Nanobody substitutions against hydroxymethylpyrimidine/phosphomethylpyrimidine kinase

The target is hydroxymethylpyrimidine/phosphomethylpyrimidine kinase.

Target sequence: MKVSRALTIAGSDSGGGAGIQADLKTFQELGVYGMSVLTALTAQNTQGVHGVYAIPSEFIAQQMDAVLTDIGCDAVKSGMLFDSNIIETVAHKLKEHSVPNYVLDPIMIAKGGAPLLLQEAVEAVKELLLPLATVITPNLPEAEVLTGMKEIKTREQMEEAARILHDWGAQNVVVKGGHSEGEIVTDLLYDGREFIELSSTRFHTQHTHGTGCTFAAAITSGLATGKPIRTAVEQAKRFITAAISNPLGIGHGHGPTNHWAYRKENF

Starting nanobody: EVQLVESGGGLVQPGRSLTLSCAASGSTVEAQFMGWYRQAPGKQRELVAAIVNEKLNWADSVKGRFTISRDNAKNSIYLQMNSLRPEDTALYYCARINPVRLEWAYWGQGTQVTVSS

Folding the sequences together gives this model.
């Protein structure tokens, strides 16, 4: 039996609710052999981050070489790549190893709207990672930063942002509409030819950054198993909707999403 | 609990210098995802300078004028601001960025810098 392989390039969450831990749980639940390249370590639980230890870009490259020269992968997801040196390193290694499917989760704005990346790093994402992306998955604020559009609120504005990102090199674009008002969350997939609307009921939207990482990991799993982009995105939407609507209720703060929830609904 | 306390702000003439400091508790500044932000009246917060993977990063508007540094013995980070201009007037915040969850950024209370002649 052929084993599909997926790689996450992200930080480590010692609490298990985000980072490579959440990504590996997602890969496992979707039947994919998961691997990781660590960009940072955190001493983290549901109540906060108590310590952070960044990984040097040279060691990130070394991890990528170790995995990709021996095991290889069918798809790769990247999360937060904090500065232009890390972005350059990851982009170079993705090209060097001819990675077949790259999911770019373009994390650049913290909850509450504060920018996380300096403009130099934003430009590096646009110049180096975007052209490599099989799919980029921005939320509305991220799409505004990437495209330079002042405000993205309407379906037409989401379509414009998607066309811009596709024209700049992403093969597929998912614009996540989770910041809009109301009980229906609508995301927009652009494959370069047509737009596909993905709607679900709004739950716990205030934790979108953590759920964004799990969404990207689920898309990565679908691509790794050979699914067409539309199927992969639709499955990922169902996966994350189940995960956030059925919380585990563990810890004394911001608890993890339920990676088992999709299993119950589909097995 | 992570707490960040900024100090060193004040009123200063254009062309002069200030050093802002941020004392951390509940977490160490050896943690490498620290930044300085500023917010001018009526504007959104902007990232000014950050320490990432031992690398120092600056916004274009302050490159060459501002320097971020870390003192692990005092559990503090600093923003050295040289050649100050009126457009540098803002409330300056020290922040810890969670590189994994991103929905959590710890903020200090801020220290005001006012540059006027």
């Amino acid at each position: 039996m052929k084993v599909s392989r997926a790689l996450t390039i992200a930080g480590s969450d010692s609490g298990g609710g985000a980072g490579i831990q959440a990504d590996l749980k997602t890969f496992q639940e979707l039947g994919v052999y998961g691997m990781s390249v660590l960009t940072a370590l955190t001493a983290q639980n549901t109540q906060g981050v108590h310590g952070v230890y960044a990984i040097p870009s040279e060691f990130i490259a070394q991890q990528m070489d170790a995995v990709l020269t021996d095991i290889g992968c069918d798809a790769v997801k990247s999360g937060m790549l904090f500065d232009s040196n890390i972005i350059e390193t990851v982009a170079h290694k993705l090209k060097e190893h001819s990675v077949p499917n790259y999911v770019l989760d373009p994390i650049m704005i913290a909850k509450g709207g504060a920018p996380l990346l300096l403009q130099e790093a934003v430009e590096a994402v646009k110049e180096l990672l975007l052209p490599l992306a099989t799919v980029i998955t921005p939320n509305l604020p991220e799409a505004e930063v990437l495209t330079g559009m002042k405000e993205i609120k309407t379906r037409e504005q989401m379509e414009e942002a998607a066309r811009i990102l596709h024209d700049w090199g992403a093969q597929n674009v998912v614009v996540k509409g989770g910041h809009s008002e109301g009980e229906i969350v609508t995301d927009l997939l652009y494959d370069g030819r047509e737009f596909i609307e993905l709607s679900s009921t709004r739950f716990h939207t205030q934790h979108t950054h953590g759920t964004g990482c799990t969404f990207a990991a689920a898309i990565t799993s679908g691509l790794a198993t050979g699914k067409p982009i539309r199927t992969a995105v639709e499955q990922a939407k169902r996966f994350i909707t189940a995960a956030i609507s059925n919380p585990l209720g563990i810890g004394h703060g911001h608890g993890p999403t339920n990676h088992w929830a999709y299993r119950k609904e589909n097995f | 609990e992570v707490q960040l306390v900024e100090s060193g702000g004040g009123l200063v003439q254009p062309g002069r210098s200030l050093t802002l400091s941020c004392a951390a508790s509940g977490s160490t500044v050896e943690a490498q995802f620290m930044g300085w932000y500023r917010q001018a009246p009526g504007k959104q917060r902007e990232l000014v300078a950050a320490i990432v993977n031992e690398k120092l990063n600056w916004a274009d508007s302050v490159k060459g004028r501002f320097t971020i540094s870390r003192d692990n013995a005092k559990n503090s980070i600093y923003l050295q601001m040289n050649s100050l201009r009126p457009e540098d007037t803002a409330l300056y915040y020290c922040a810890r960025i969670n590189p994994v969850r991103l929905e959590w950024a710890y903020w200090g209370q801020g220290t005001q810098v006012t540059v006027s002649s």

However plausible they look, all structures and binding effects here are computed predictions, not measurements.

The first design makes Asn57Met and Trp58Tyr in the binder's CDR2, where Asn57 rests against target Leu118 and Trp58 grazes it. Placed in the starting nanobody, our initial reference, the pair shifts predicted binding very favorably. Met57 now lies against target Asp83, Tyr58 still only brushes target Leu118, and binder Asn53 gains a hydrogen bond to the target's Ala54 backbone. Methionine's longer reach may help, but neither substitution can be credited alone. This design becomes the reference.

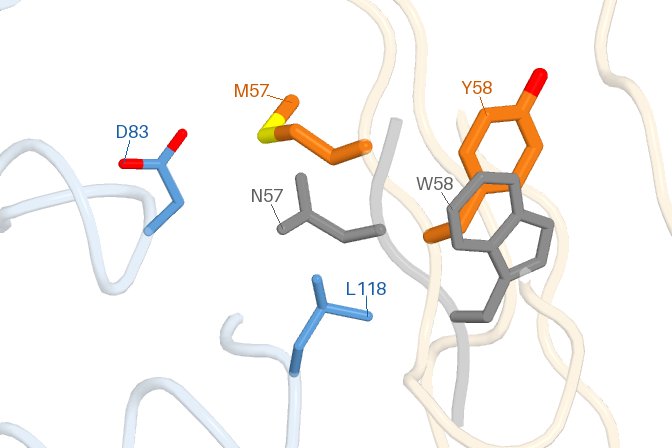
Asn57Met and Trp58Tyr, with old side chains gray, new ones orange, and target Asp83 and Leu118 blue. Only one of the repeated predictions is pictured each time, with dashes for its possible hydrogen bonds; the text counts only contacts that most of the models share.

Next come Arg96His and Pro99Ala in CDR3. Arg96 hydrogen bonds to the target's Val49 backbone, and Pro99 sits against target Thr42 and Val52. This binder is expected to bind far less avidly than the reference. It has no reliable modelled placement, so new contacts cannot be read. Losing either arginine's reach or proline's rigidity could unsettle the loop.

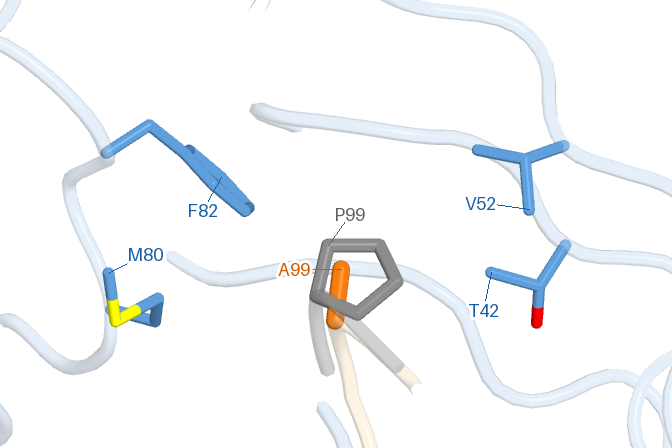
Pro99Ala with target Thr42, Val52, Met80 and Phe82.

Met57Gly removes the CDR2 side chain that meets target Asp83. The computed result is weaker binding than the reference. Gly57 hardly reaches target Leu118, and the pose moves. New contacts form, but binder Ala31 and Gln32 lose hydrogen bonds to the target backbone at Val49, His50 and Val52. Methionine probably helps hold the binder in register.

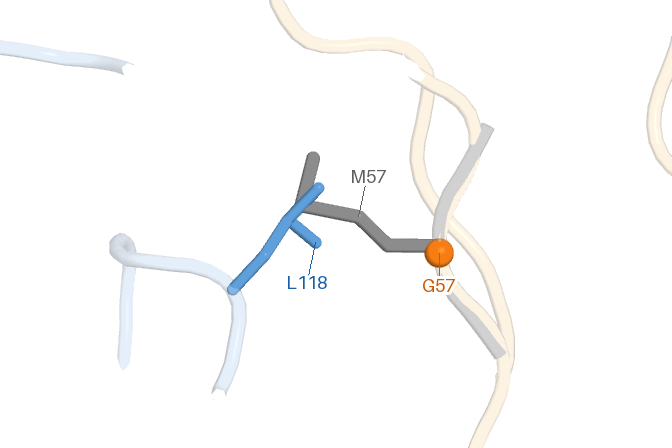
Met57Gly with target Leu118, the old binder overlaid on the new pose.

Another design combines Ala59Arg in CDR2 with Pro99Glu in CDR3. Ala59 skims target Leu118, while Pro99 contacts target Thr42 and Val52. With both in place, the modelled binder appears to underperform the reference by a wide margin. No dependable pose emerges. A charge at proline's largely nonpolar site may be costly, though the bulky arginine could also contribute.

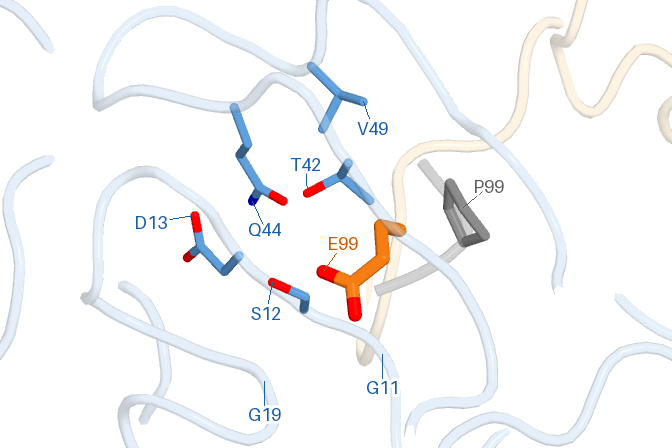
Pro99Glu with target residues including Asp13, Thr42, Gln44 and Val49.

Now take Ala31Asn in CDR1 and Trp104Ile in CDR3. Ala31 shares a backbone hydrogen bond with target Val52, and Trp104 leans on target Gly48 and His254. Placed in the reference, these shift predicted binding favorably. Asn31 keeps the backbone bond, and Ile104 settles against target Ala114. Binder Arg101 picks up target Gln44 and His254, and binder Leu102 reaches target Met80, although hydrogen bonds to target Val49 are lost. A smaller residue at 104 may let CDR3 seat better, but its effect is not isolated. Both substitutions join the reference.

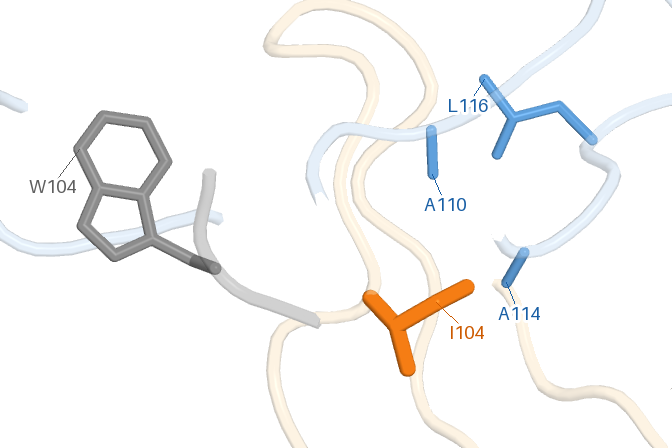
Trp104Ile with target Ala110, Ala114 and Leu116, the old binder overlaid on the new pose.

Arg96Phe and Ile104Met both alter CDR3, where Arg96 now only grazes target Val49 and Ile104 touches target Ala114. This binder is predicted to bind much less avidly than the reference. Its placement is uncertain. Arg96 may support the loop more than its light contact suggests, or isoleucine's branched shape may matter.

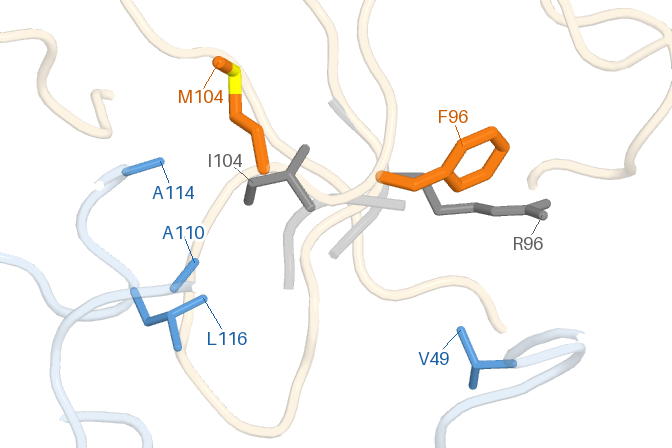
Ile104Met and Arg96Phe overlaid on the earlier pose, with target Val49, Ala110, Ala114 and Leu116.

Lys55Arg changes a CDR2 residue that forms a salt bridge with target Asp83. Computed binding is essentially unaltered, and the reference keeps lysine. Arg55 retains the bridge and adds contact with target Ile86 and a hydrogen bond to the target's Ile55 backbone, while binder Leu102 loses target Met80. Either positive side chain seems to serve.

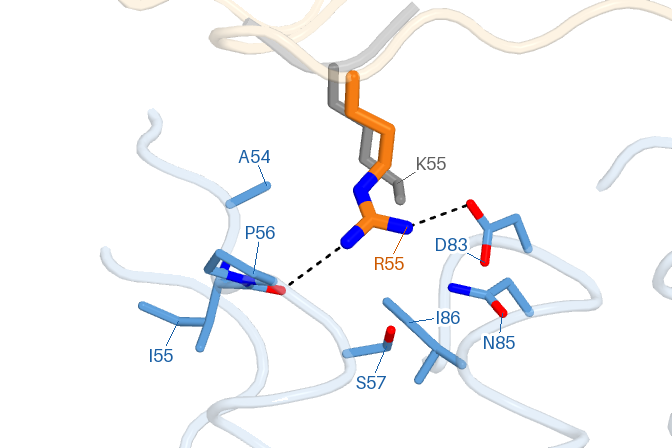
Lys55Arg with target residues including Ile55, Asp83 and Ile86.

Arg96Glu and Asn98Arg rearrange the charges in CDR3. Arg96 brushes target Val49, while Asn98 lies against that valine and hydrogen bonds to target Gln44. With these in place, the binder is predicted to fall far short of the reference. No trustworthy arrangement is found. Charge reversal at 96 and crowding at 98 are both possible causes.

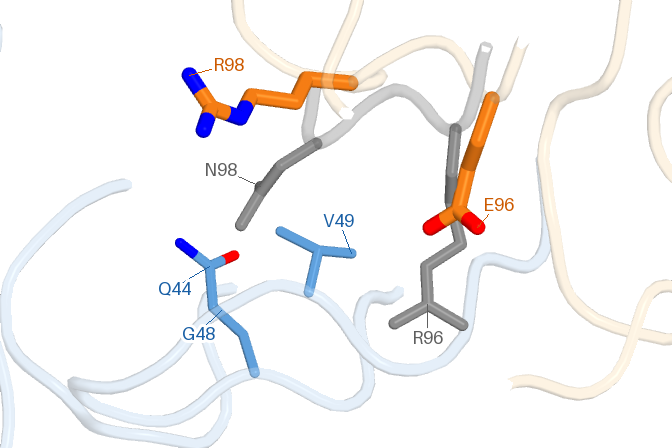
Asn98Arg and Arg96Glu with target Gln44, Gly48 and Val49.

Asn98Gln and Pro99Glu change neighbors in CDR3, the first touching target Gln44 and Val49, the second now touching target Val52 and Phe82. Put into the reference, they shift predicted binding very unfavorably. Gln98 scarcely meets target Val49, Glu99 only skims target Lys111, and binder Val100 loses target Asp13 and Ala18. The loop seems to lose its seating, consistent with the other designs that replace proline.

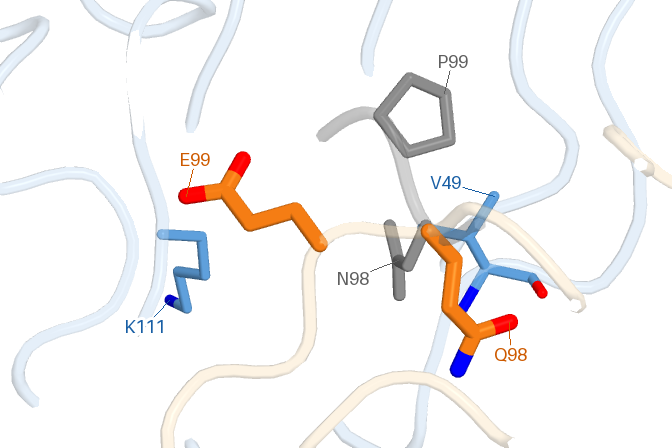
Pro99Glu and Asn98Gln with target Val49 and Lys111, the old binder overlaid on the new pose.

Phe33Val shrinks a CDR1 residue that lies against target Val52 and Phe82. The resulting binder is expected to bind less avidly than the reference. Val33 keeps the target's valine but loses its phenylalanine, probably because it is too short to span both.

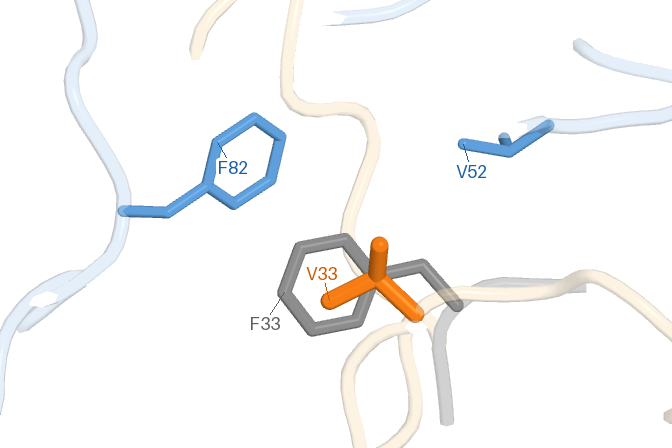
Phe33Val with target Val52 and Phe82.

Glu54Phe in CDR2 is paired with Val100Tyr in CDR3. Glu54 has no consistent target contact, whereas Val100 nestles among target Asp13, Ala18 and Thr42. Computed binding is far weaker than for the reference. The binder cannot be placed reliably. Tyrosine may be too large for valine's pocket, although the change at 54 cannot be ruled out.

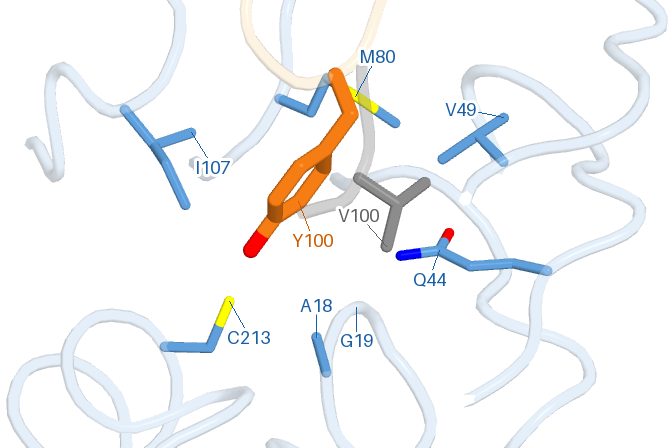
Val100Tyr with target residues including Ala18, Gln44, Met80 and Ile107.

Asn98Asp puts a charge on the CDR3 residue that contacts target Gln44 and Val49. With it in place, the modelled binder appears to outbind the reference. Asp98 stays against target Val49 without the hydrogen bond to target Gln44. Binder Met57 regains a contact with target Asp83 that had lapsed in the reference, while binder Arg101 and Leu102 shed contacts. These changes do not readily explain the gain. This design becomes the reference.

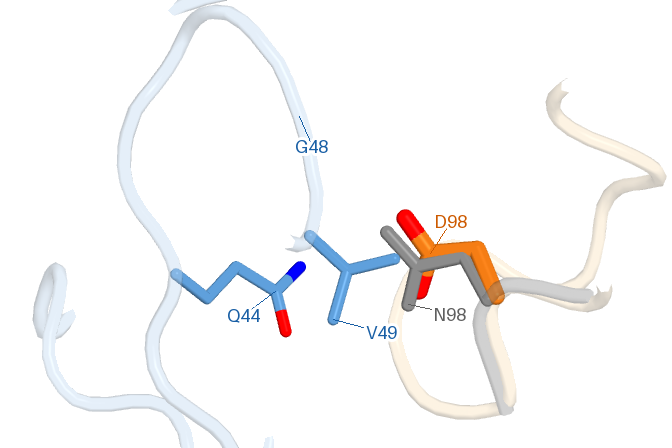
Asn98Asp with target Gln44, Gly48 and Val49.

Phe33Trp in CDR1 and Lys55Tyr in CDR2 replace, respectively, the ring against target Val52 and Phe82 and the salt bridge partner of target Asp83. Placed in the reference, they shift predicted binding unfavorably. Trp33 adds target Met80, and Tyr55 hydrogen bonds to target Asp83, but binder Val52 and Asn53 lose their packing against target Ala54. The missing charge pair or the extra bulk could be responsible.

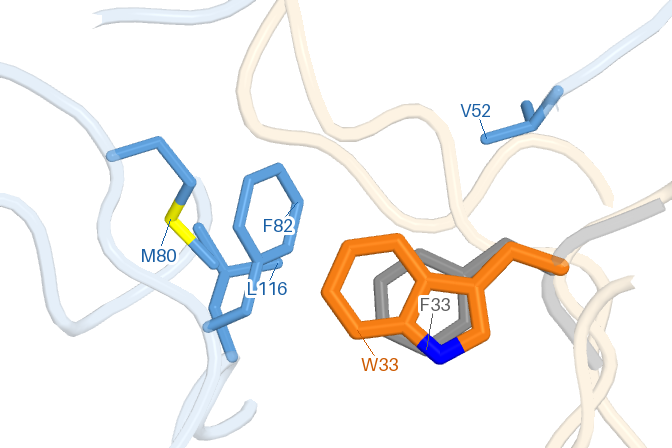
Phe33Trp with target Val52, Met80, Phe82 and Leu116.

Asn53Trp enlarges a CDR2 residue that touches target Tyr53 and Ala54 and hydrogen bonds to the latter's backbone. As modelled, this binder should bind less avidly than the reference. Trp53 retains only target Tyr53, suggesting that a small polar side chain suits this strand better.

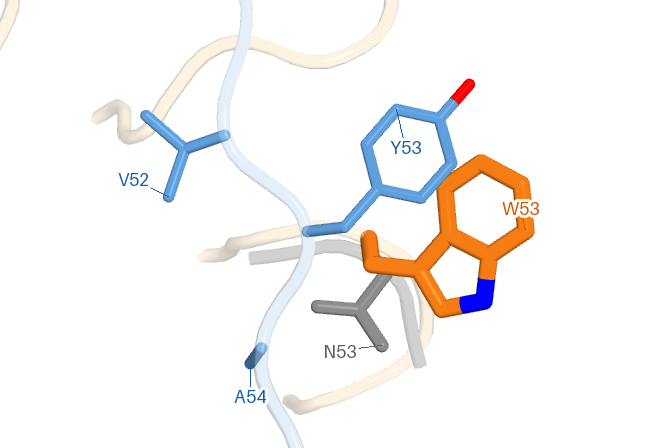
Asn53Trp with target Val52, Tyr53 and Ala54.

The best design overall carries Ala31Asn, Asn57Met, Trp58Tyr, Asn98Asp and Trp104Ile, and is predicted to bind far better than the start.

Final sequence: EVQLVESGGGLVQPGRSLTLSCAASGSTVENQFMGWYRQAPGKQRELVAAIVNEKLMYADSVKGRFTISRDNAKNSIYLQMNSLRPEDTALYYCARIDPVRLEIAYWGQGTQVTVSS

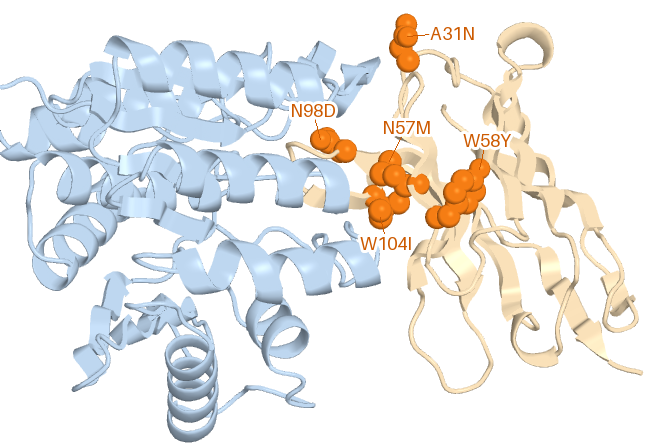
The final complex, with the target pale blue, the binder pale orange and the substituted side chains as orange spheres.

For this target, the predictions favor compact residues in the binder's CDR3: Asp98 against target Val49, Pro99 against target Val52 and Phe82, and Val100 among target Asp13, Ala18 and Thr42. Elsewhere on the binder they favor phenylalanine at 33, a small hydrogen bonding residue at 53, and both a positive charge at 55 and methionine at 57 beside target Asp83. Binder Asn31, Tyr58 and Ile104 are supported only as members of pairs.

The predictions disfavor trimming binder positions 33 or 57 and placing a large ring at 53. Every design that replaces binder Arg96 or Pro99, or enlarges 98 or 100, is predicted to bind far worse, so those changes are best avoided, although each comes with a second substitution that may share the blame.